# Swapping side chains in an antibody against a Flavobacterium protein

How can one antibody surface satisfy positive charges, negative charges and aromatic rings that sit side by side? That is the problem at this site on a nuclear transport factor 2 family protein from Flavobacterium. Covering a ring is usually favorable, but stripping water from a charge is costly unless a partner replaces it.

Target sequence: MKSSDTKESSIRAVLTNYFNGIYNGDVPLLQSVFYSQAIIGFDLSGETHFKTLNQYLEGVKNRKSPKELGEEFKMKIISLEIINNTAMAKVQVPIFEYDYYDFLSLIVVDGKWVISNKLASKVN

Starting antibody Fv: VH: QVQLVQSGAEVKKPGASVKVSCKASGYTFTLSYLHWVRQAPGQGLEWMGYIGFYSGKTEYNQKFKDRVTMTRDTSTSTVYMELSSLRSEDTAVYYCARENVLDIETDYWGQGTLVTVSS VL: DVVMTQSPLSLPVTLGQPASISCRSSQSPLEDNGKNFLHWFQQRPGQSPRRLIYKVSSRSSGVPDRFSGSGSGTDFTLKISRVEAEDVGVYYCSQDVKLRWTFGGGTKVEIK

The two are predicted to dock like this:
Amino acid sequence: MKSSDTKESSIRAVLTNYFNGIYNGDVPLLQSVFYSQAIIGFDLSGETHFKTLNQYLEGVKNRKSPKELGEEFKMKIISLEIINNTAMAKVQVPIFEYDYYDFLSLIVVDGKWVISNKLASKVN
Amino acid sequence: QVQLVQSGAEVKKPGASVKVSCKASGYTFTLSYLHWVRQAPGQGLEWMGYIGFYSGKTEYNQKFKDRVTMTRDTSTSTVYMELSSLRSEDTAVYYCARENVLDIETDYWGQGTLVTVSS
Amino acid sequence: DVVMTQSPLSLPVTLGQPASISCRSSQSPLEDNGKNFLHWFQQRPGQSPRRLIYKVSSRSSGVPDRFSGSGSGTDFTLKISRVEAEDVGVYYCSQDVKLRWTFGGGTKVEIK
């Protein structure tokens, strides 16, 4: 149980909170895993859209959550690369009948791992 | 803007089957889930079930589960509802409707398809 | 499935007068996060239904402010403060929890 194990465990906890935040439509939980000025981009069938964190969270608040739709939780980490106090994660987020993949950039801010950038693409 | 365009009216005999189509046209959104709702003449709205557009997962109203089949074709953005062993009581307008998961305020309904069951 | 019961089934109203429609659900459509999936649809003669009120009290875009929804628990109300000729049609309450839609029996609003 050493420093590199602690970084990976911390990052996986952040990603778990990210998944649960999306699944439950839990805005406070989602807000807690992001840097306040995170950049959030979407590729929706070839159209690029950017949102501030606040715009993204407002969308989560106002939509039906996967839990409210009765969807099965199928989110998972595909890969994780850690270099010092930075990381990149590729995750799969199947929701709303579509298969989303996210590239997440993470960094340490004030001693905590946070998501600094989200790029999501709808594959199907 | 999204439009749900349904196939034309049909006249069927008792015991036959009918297959109604519903095509999304115009701007392509996430179709997520599509529902079928019917309305017999002078009667209320009756939910028949839904289909998940990507997975093909279906859930049906128990009333229809033995006679209804919903399918989809993702390449044409089309869903289908087939109702078998038709009876005169199945005479109705059949609507498809999109589940609006991202914007609960608005919904999209097809124009309706009249199915008449008579001998 | 959740049973929705509307009253009255027929509602003749004088132009300019208020109308009130009641809906009772067999169980609350309220979810854990405080969202209530109780909605109202309007169906004008010869048209497809359209969502009029969503989440108990929120008006859909383009719906006049003479329409209002209220209620809690299992009891809900749609009100029209001053009925106009264009309000003729059938009104349905509905719920859509877990993608299973159920509708009330409808209330036919007519001008007497």

All structures and binding outcomes here are predictions, with no affinity measurements behind them. Residues are numbered sequentially along each chain, and each design is built on and compared with the baseline, the best design so far.

## Heavy-chain Leu102Tyr/Ile104Val

In CDR-H3, Leu102 rests against target Arg63 and Phe96, and Ile104 against target Arg63 and Lys64. What happens with tyrosine and valine in their places?

Prediction: The modelled interface improves, and this becomes the baseline. Tyr102 keeps the Phe96 contact and hydrogen-bonds to target Tyr100, while Val104 still touches Lys64. A ring with a polar tip plausibly suits this mixed surface, though either swap could be responsible.

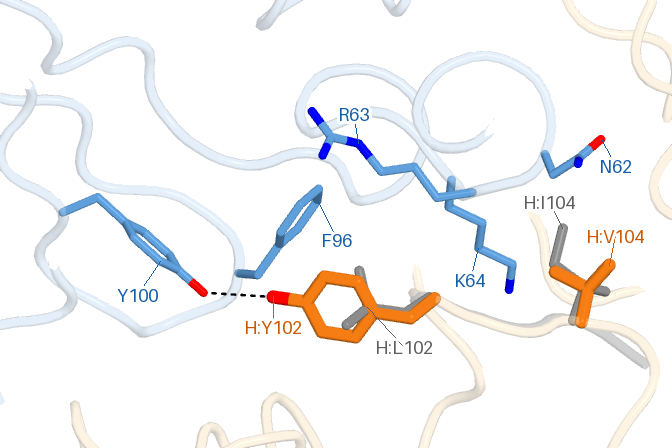
Heavy-chain Leu102Tyr/Ile104Val near target Arg63, Lys64, Phe96 and Tyr100, with old side chains gray, new ones orange and the target blue. Dashes in these pictures mark polar contacts in a single prediction; the description keeps to bonds found in a majority of the models.

## Light-chain Asp32Thr/Lys98Glu

Asp32 in CDR-L1 forms a salt bridge with target Lys67. Lys98 in CDR-L3 hydrogen-bonds to that residue's backbone and pairs backbone to backbone with target Glu68. How do threonine and glutamate compare?

Prediction: The design comes out behind. Glu98 retains only the Glu68 bond, and Thr32 finds no lasting partner. Losing both links to Lys67 is a likely cause.

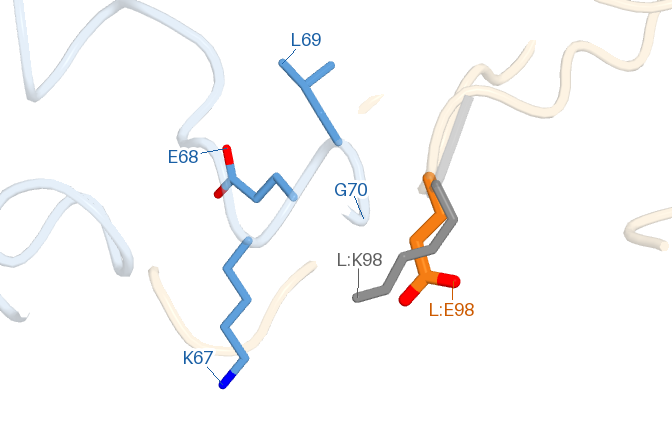
Light-chain Lys98Glu beside target Lys67, Glu68 and Leu69.

## Heavy-chain Tyr54Ile / light-chain Leu99Phe

Tyr54 in CDR-H2 touches target Tyr98 and Asn124, and its backbone bonds to target Glu97. Leu99 in CDR-L3 meets target Leu69. What if the first gives up a ring and the second gains one?

Prediction: The pair is expected to hurt. Ile54 keeps the backbone bond and lies against Glu97 and Tyr98, while Phe99 still meets Leu69. Neighboring light-chain Lys98 loses both hydrogen bonds, perhaps because the added bulk shifts its loop.

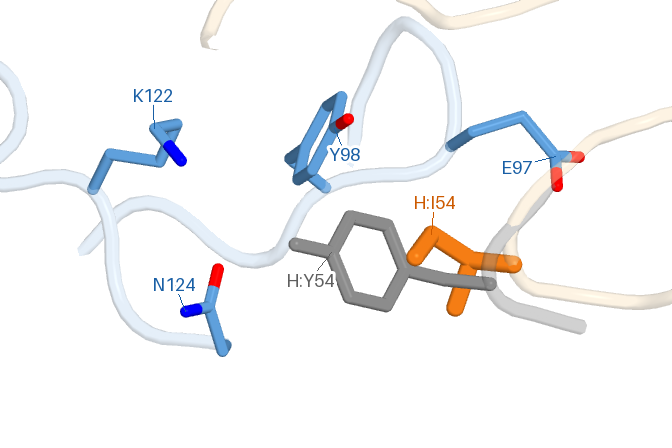
Heavy-chain Tyr54Ile with target Glu97, Tyr98 and Asn124.

## Heavy-chain Thr30Ile / light-chain Lys98Ala

Thr30 in CDR-H1 only grazes target Tyr98, whereas Lys98 bonds to the target backbone at Lys67 and Glu68. What comes of making both nonpolar?

Prediction: The modelled interface deteriorates. Ile30 settles against Tyr98, but Ala98 makes neither bond. The extra packing apparently fails to repay the lost polar contacts.

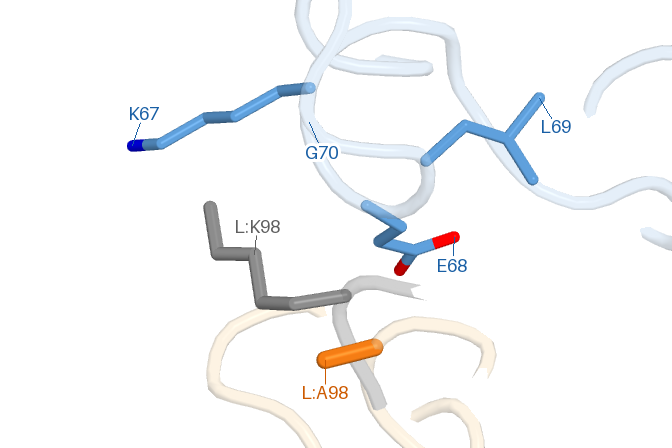
Light-chain Lys98Ala near target Lys67 and Glu68.

## Heavy-chain Thr30Tyr/Gly52Leu

Thr30 skims target Tyr98, and Gly52 in CDR-H2 just reaches target Glu97. What do larger side chains do here?

Prediction: The design comes out far behind, and the antibody cannot be placed reliably on the target. Glycine fits tight spaces and unusual backbone angles, so its replacement may distort the loop, though Tyr30 could also contribute.

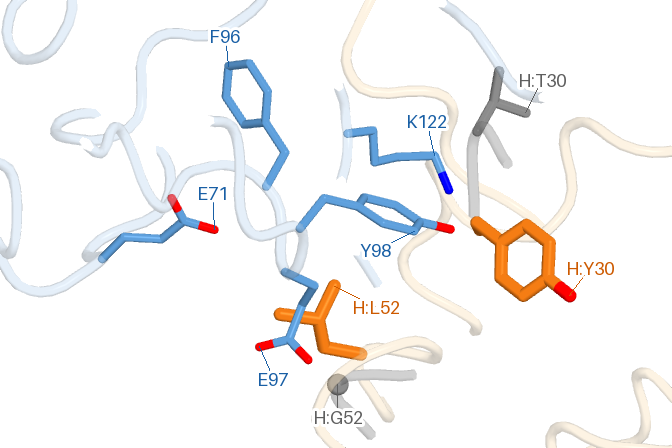
Heavy-chain Thr30Tyr/Gly52Leu overlaid on the baseline pose, near target Glu97, Tyr98 and Lys122.

## Heavy-chain Glu99Ile / light-chain Asp32Asn

Glu99 in CDR-H3 forms a salt bridge with target Lys64 and touches target Leu69, while Asp32 pairs with target Lys67. What follows from neutralizing both acids?

Prediction: Binding is expected to be much weaker. Neither new residue holds a steady contact. Heavy-chain Thr30 gains hydrogen bonds, but these seem a poor exchange for two salt bridges.

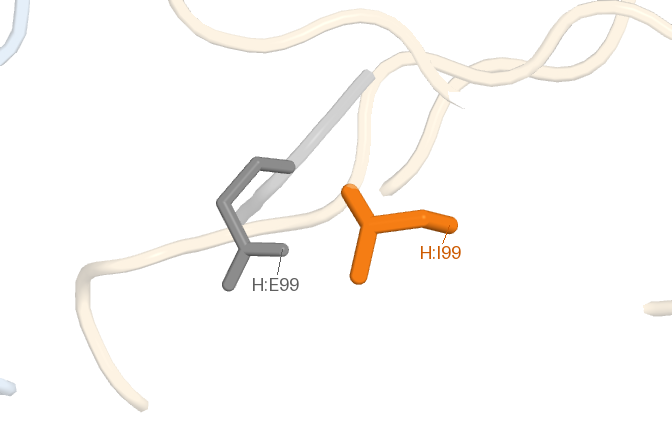
Heavy-chain Glu99Ile, with the baseline antibody overlaid on the new pose and no target residue close enough to draw.

## Light-chain Lys35Glu/Phe37Lys

In CDR-L1, Lys35 pairs with target Glu68 and hydrogen-bonds to the target backbone at Lys61 and Arg63. Phe37 lies against target Lys64 and Glu68. How does the site respond to one reversed charge and one added charge?

Prediction: The swaps are predicted to be strongly deleterious, leaving no trustworthy binding arrangement. Repulsion is a reasonable guess: the old pose would put an acid beside Glu68 and a lysine beside Lys64.

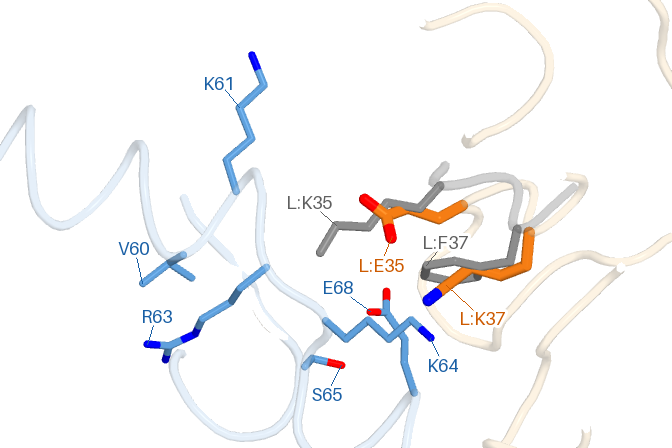
Light-chain Lys35Glu/Phe37Lys overlaid on the baseline pose, with target Lys61, Arg63, Lys64 and Glu68.

## Heavy-chain Gly52Leu / light-chain Glu31Leu

Gly52 brushes target Glu97, and Glu31 in CDR-L1 sits against another acid, target Glu68. What does leucine do at both positions?

Prediction: The design falls far behind, with its placement uncertain. Gly52Leu has now fared badly with two different partners, which casts suspicion on it without isolating it.

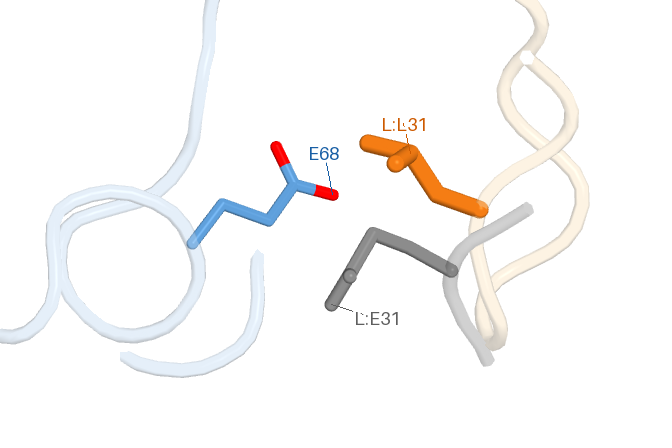
Light-chain Glu31Leu beside target Glu68.

## Heavy-chain Tyr54Arg/Tyr102Asp

Tyr54 contacts target Glu97, Tyr98 and Asn124, while Tyr102 engages target Phe96 and Tyr100. What if charges replace both rings?

Prediction: The antibody is predicted to bind more weakly. Arg54 gains a salt bridge with target Asp99 and a bond to the Asn124 backbone, but Asp102 merely grazes target Arg63. The contacts lost at position 102 may outweigh those gains.

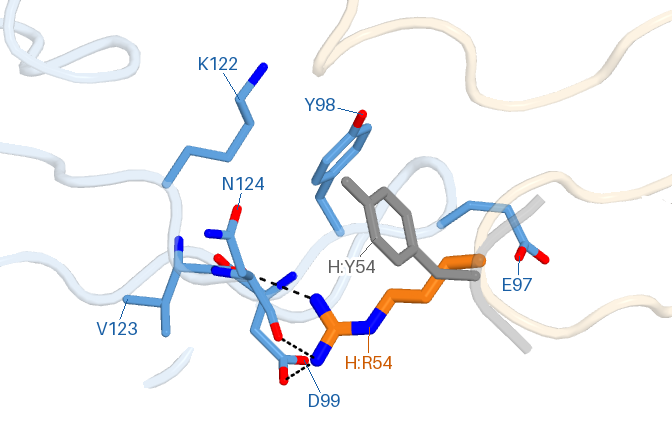
Heavy-chain Tyr54Arg among target Glu97, Tyr98, Asp99 and Asn124.

## Heavy-chain Thr28Tyr/Phe53Asn

Thr28 in CDR-H1 and Phe53 in CDR-H2 use their backbones to bond to target Tyr98 and Glu97, respectively. Do their side chains matter?

Prediction: These swaps are expected to hurt. Tyr28 has no stable contact, and Asn53 scarcely reaches Glu97. Both backbone bonds vanish, suggesting that at least one original side chain helps position these loops.

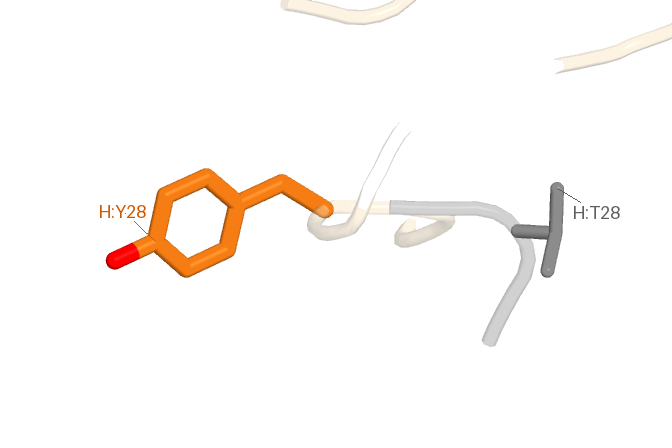
Heavy-chain Thr28Tyr, with the baseline antibody overlaid on the new pose and no target residue within drawing range.

## Heavy-chain Gly52Glu/Tyr54Phe

Gly52 lies at the edge of target Glu97, and the Tyr54 ring touches target Tyr98 and Asn124. What results from adding an acid and removing a hydroxyl?

Prediction: The design comes out far behind, without a dependable pose. Repulsion from Glu97 is possible, but a need for glycine would also account for both leucine designs at position 52.

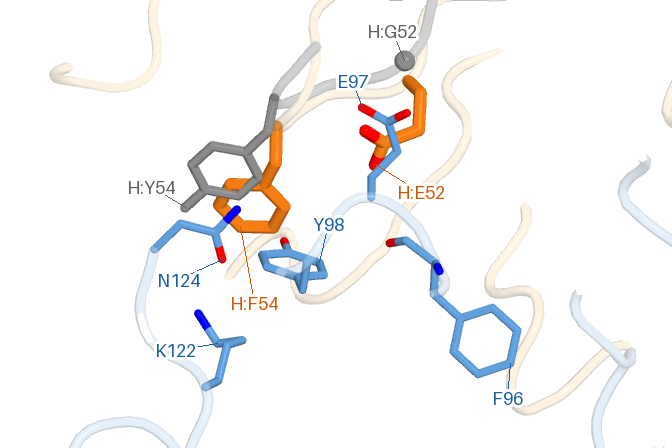
Heavy-chain Gly52Glu/Tyr54Phe overlaid on the baseline pose, near target Phe96, Glu97 and Tyr98.

## Heavy-chain Tyr33Lys / light-chain Phe37Tyr

Tyr33 in CDR-H1 hydrogen-bonds to target Glu71 and leans on target Glu97. Phe37 covers target Lys64 and Glu68. How do a new positive charge and a new hydroxyl fare?

Prediction: The modelled interface deteriorates. Lys33 bridges to Glu71 and Glu97, and Tyr37 bonds to Glu68, but the ring packing at position 37 disappears and heavy-chain Ser32 releases target Phe96. The new polar contacts may not cover those losses and the cost of shedding water.

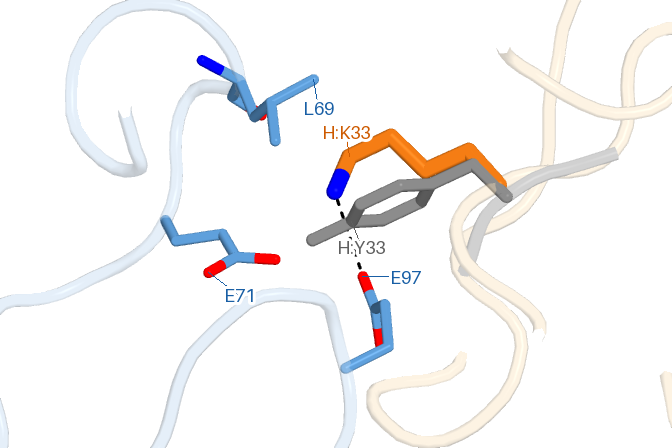
Heavy-chain Tyr33Lys with target Leu69, Glu71 and Glu97.

## Heavy-chain Leu31Pro/Ser55Lys

The backbone of Leu31 in CDR-H1 bonds to target Tyr98. Ser55 in CDR-H2 holds target Glu97 through both backbone and hydroxyl. What do proline and lysine bring?

Prediction: The pair is expected to hurt badly. Pro31 packs against target Phe96 and Tyr98, and Lys55 pairs with target Asp99, but the bond to Tyr98 and the hydroxyl bond are gone. Proline's rigidity and missing backbone NH may contribute, as may the loss of serine.

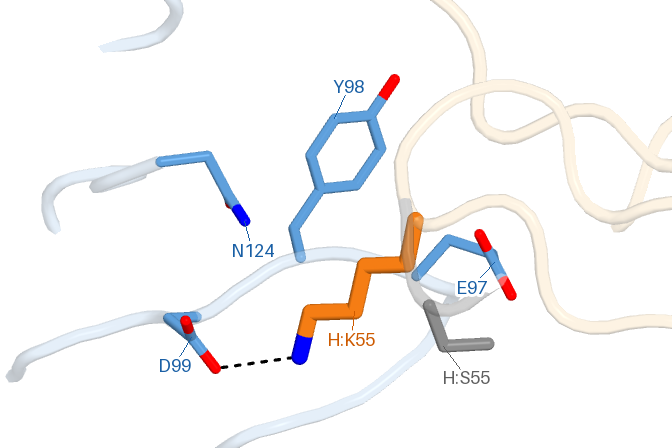
Heavy-chain Ser55Lys near target Glu97 and Asp99.

## Heavy-chain Tyr54Leu / light-chain Leu99Ala

Tyr54 meets target Glu97, Tyr98 and Asn124, and Leu99 rests on target Leu69. What happens when both shrink?

Prediction: The antibody is predicted to bind more tightly and becomes the baseline. Leu54 keeps the backbone bond and packs against Glu97 and Tyr98, while Ala99 hardly touches the target. In the heavy chain, Asn100 gains a backbone bond to target Lys64, and Tyr102 settles against target Arg63.

Isoleucine at position 54 makes the same contacts as leucine, yet comes out behind when paired with light-chain Phe99. Less bulk at that light-chain position may therefore let the loops seat better, although neither swap is tested alone.

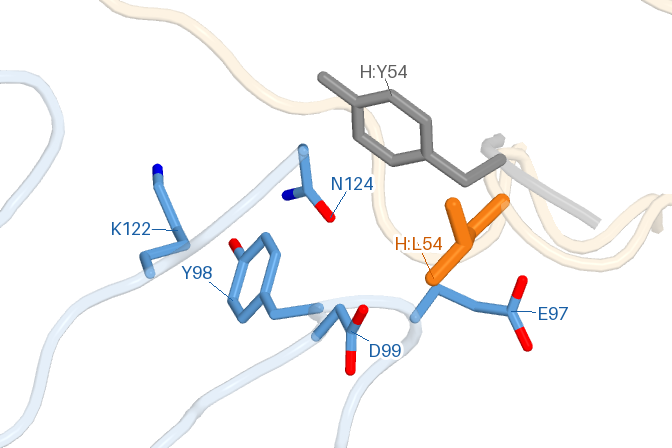
Heavy-chain Tyr54Leu beside target Glu97, Tyr98 and Asn124.

## Heavy-chain Tyr54Leu/Leu102Tyr/Ile104Val / light-chain Leu99Ala

The best design carries these four swaps and comes out far ahead of the starting antibody in the prediction.

Final sequence: VH: QVQLVQSGAEVKKPGASVKVSCKASGYTFTLSYLHWVRQAPGQGLEWMGYIGFLSGKTEYNQKFKDRVTMTRDTSTSTVYMELSSLRSEDTAVYYCARENVYDVETDYWGQGTLVTVSS VL: DVVMTQSPLSLPVTLGQPASISCRSSQSPLEDNGKNFLHWFQQRPGQSPRRLIYKVSSRSSGVPDRFSGSGSGTDFTLKISRVEAEDVGVYYCSQDVKARWTFGGGTKVEIK

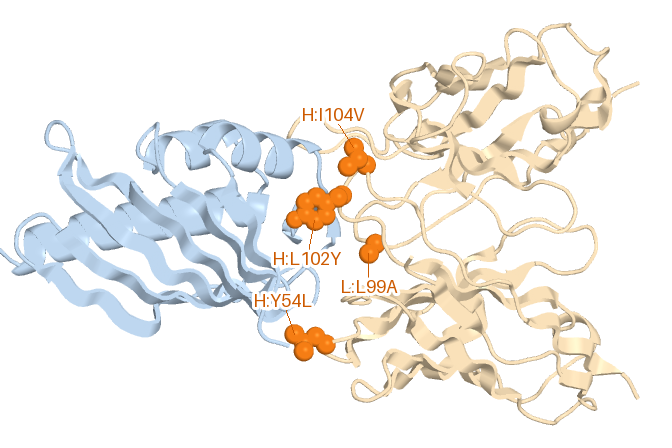
The final complex, with the target pale blue, the antibody pale orange and the swapped side chains as orange spheres.

## What this target wants

The predictions favor keeping matched charges: heavy-chain Glu99 and light-chain Asp96 for target Lys64, light-chain Asp32 for target Lys67, and light-chain Lys35 for target Glu68. Nearby, they favor the ring of light-chain Phe37 and the hydrogen bonds of light-chain Lys98.

Around target Glu97, the preferred heavy chain offers Tyr33, backbone bonds from positions 53 to 55, and the hydroxyl of Ser55. The favored swaps, supported only as pairs, are tyrosine at heavy-chain 102 with valine at 104, and leucine at heavy-chain 54 with a small residue at light-chain 99.

The predictions argue against replacing heavy-chain Gly52, neutralizing or reversing paired charges, and trading established packing and hydrogen bonds for a new salt bridge.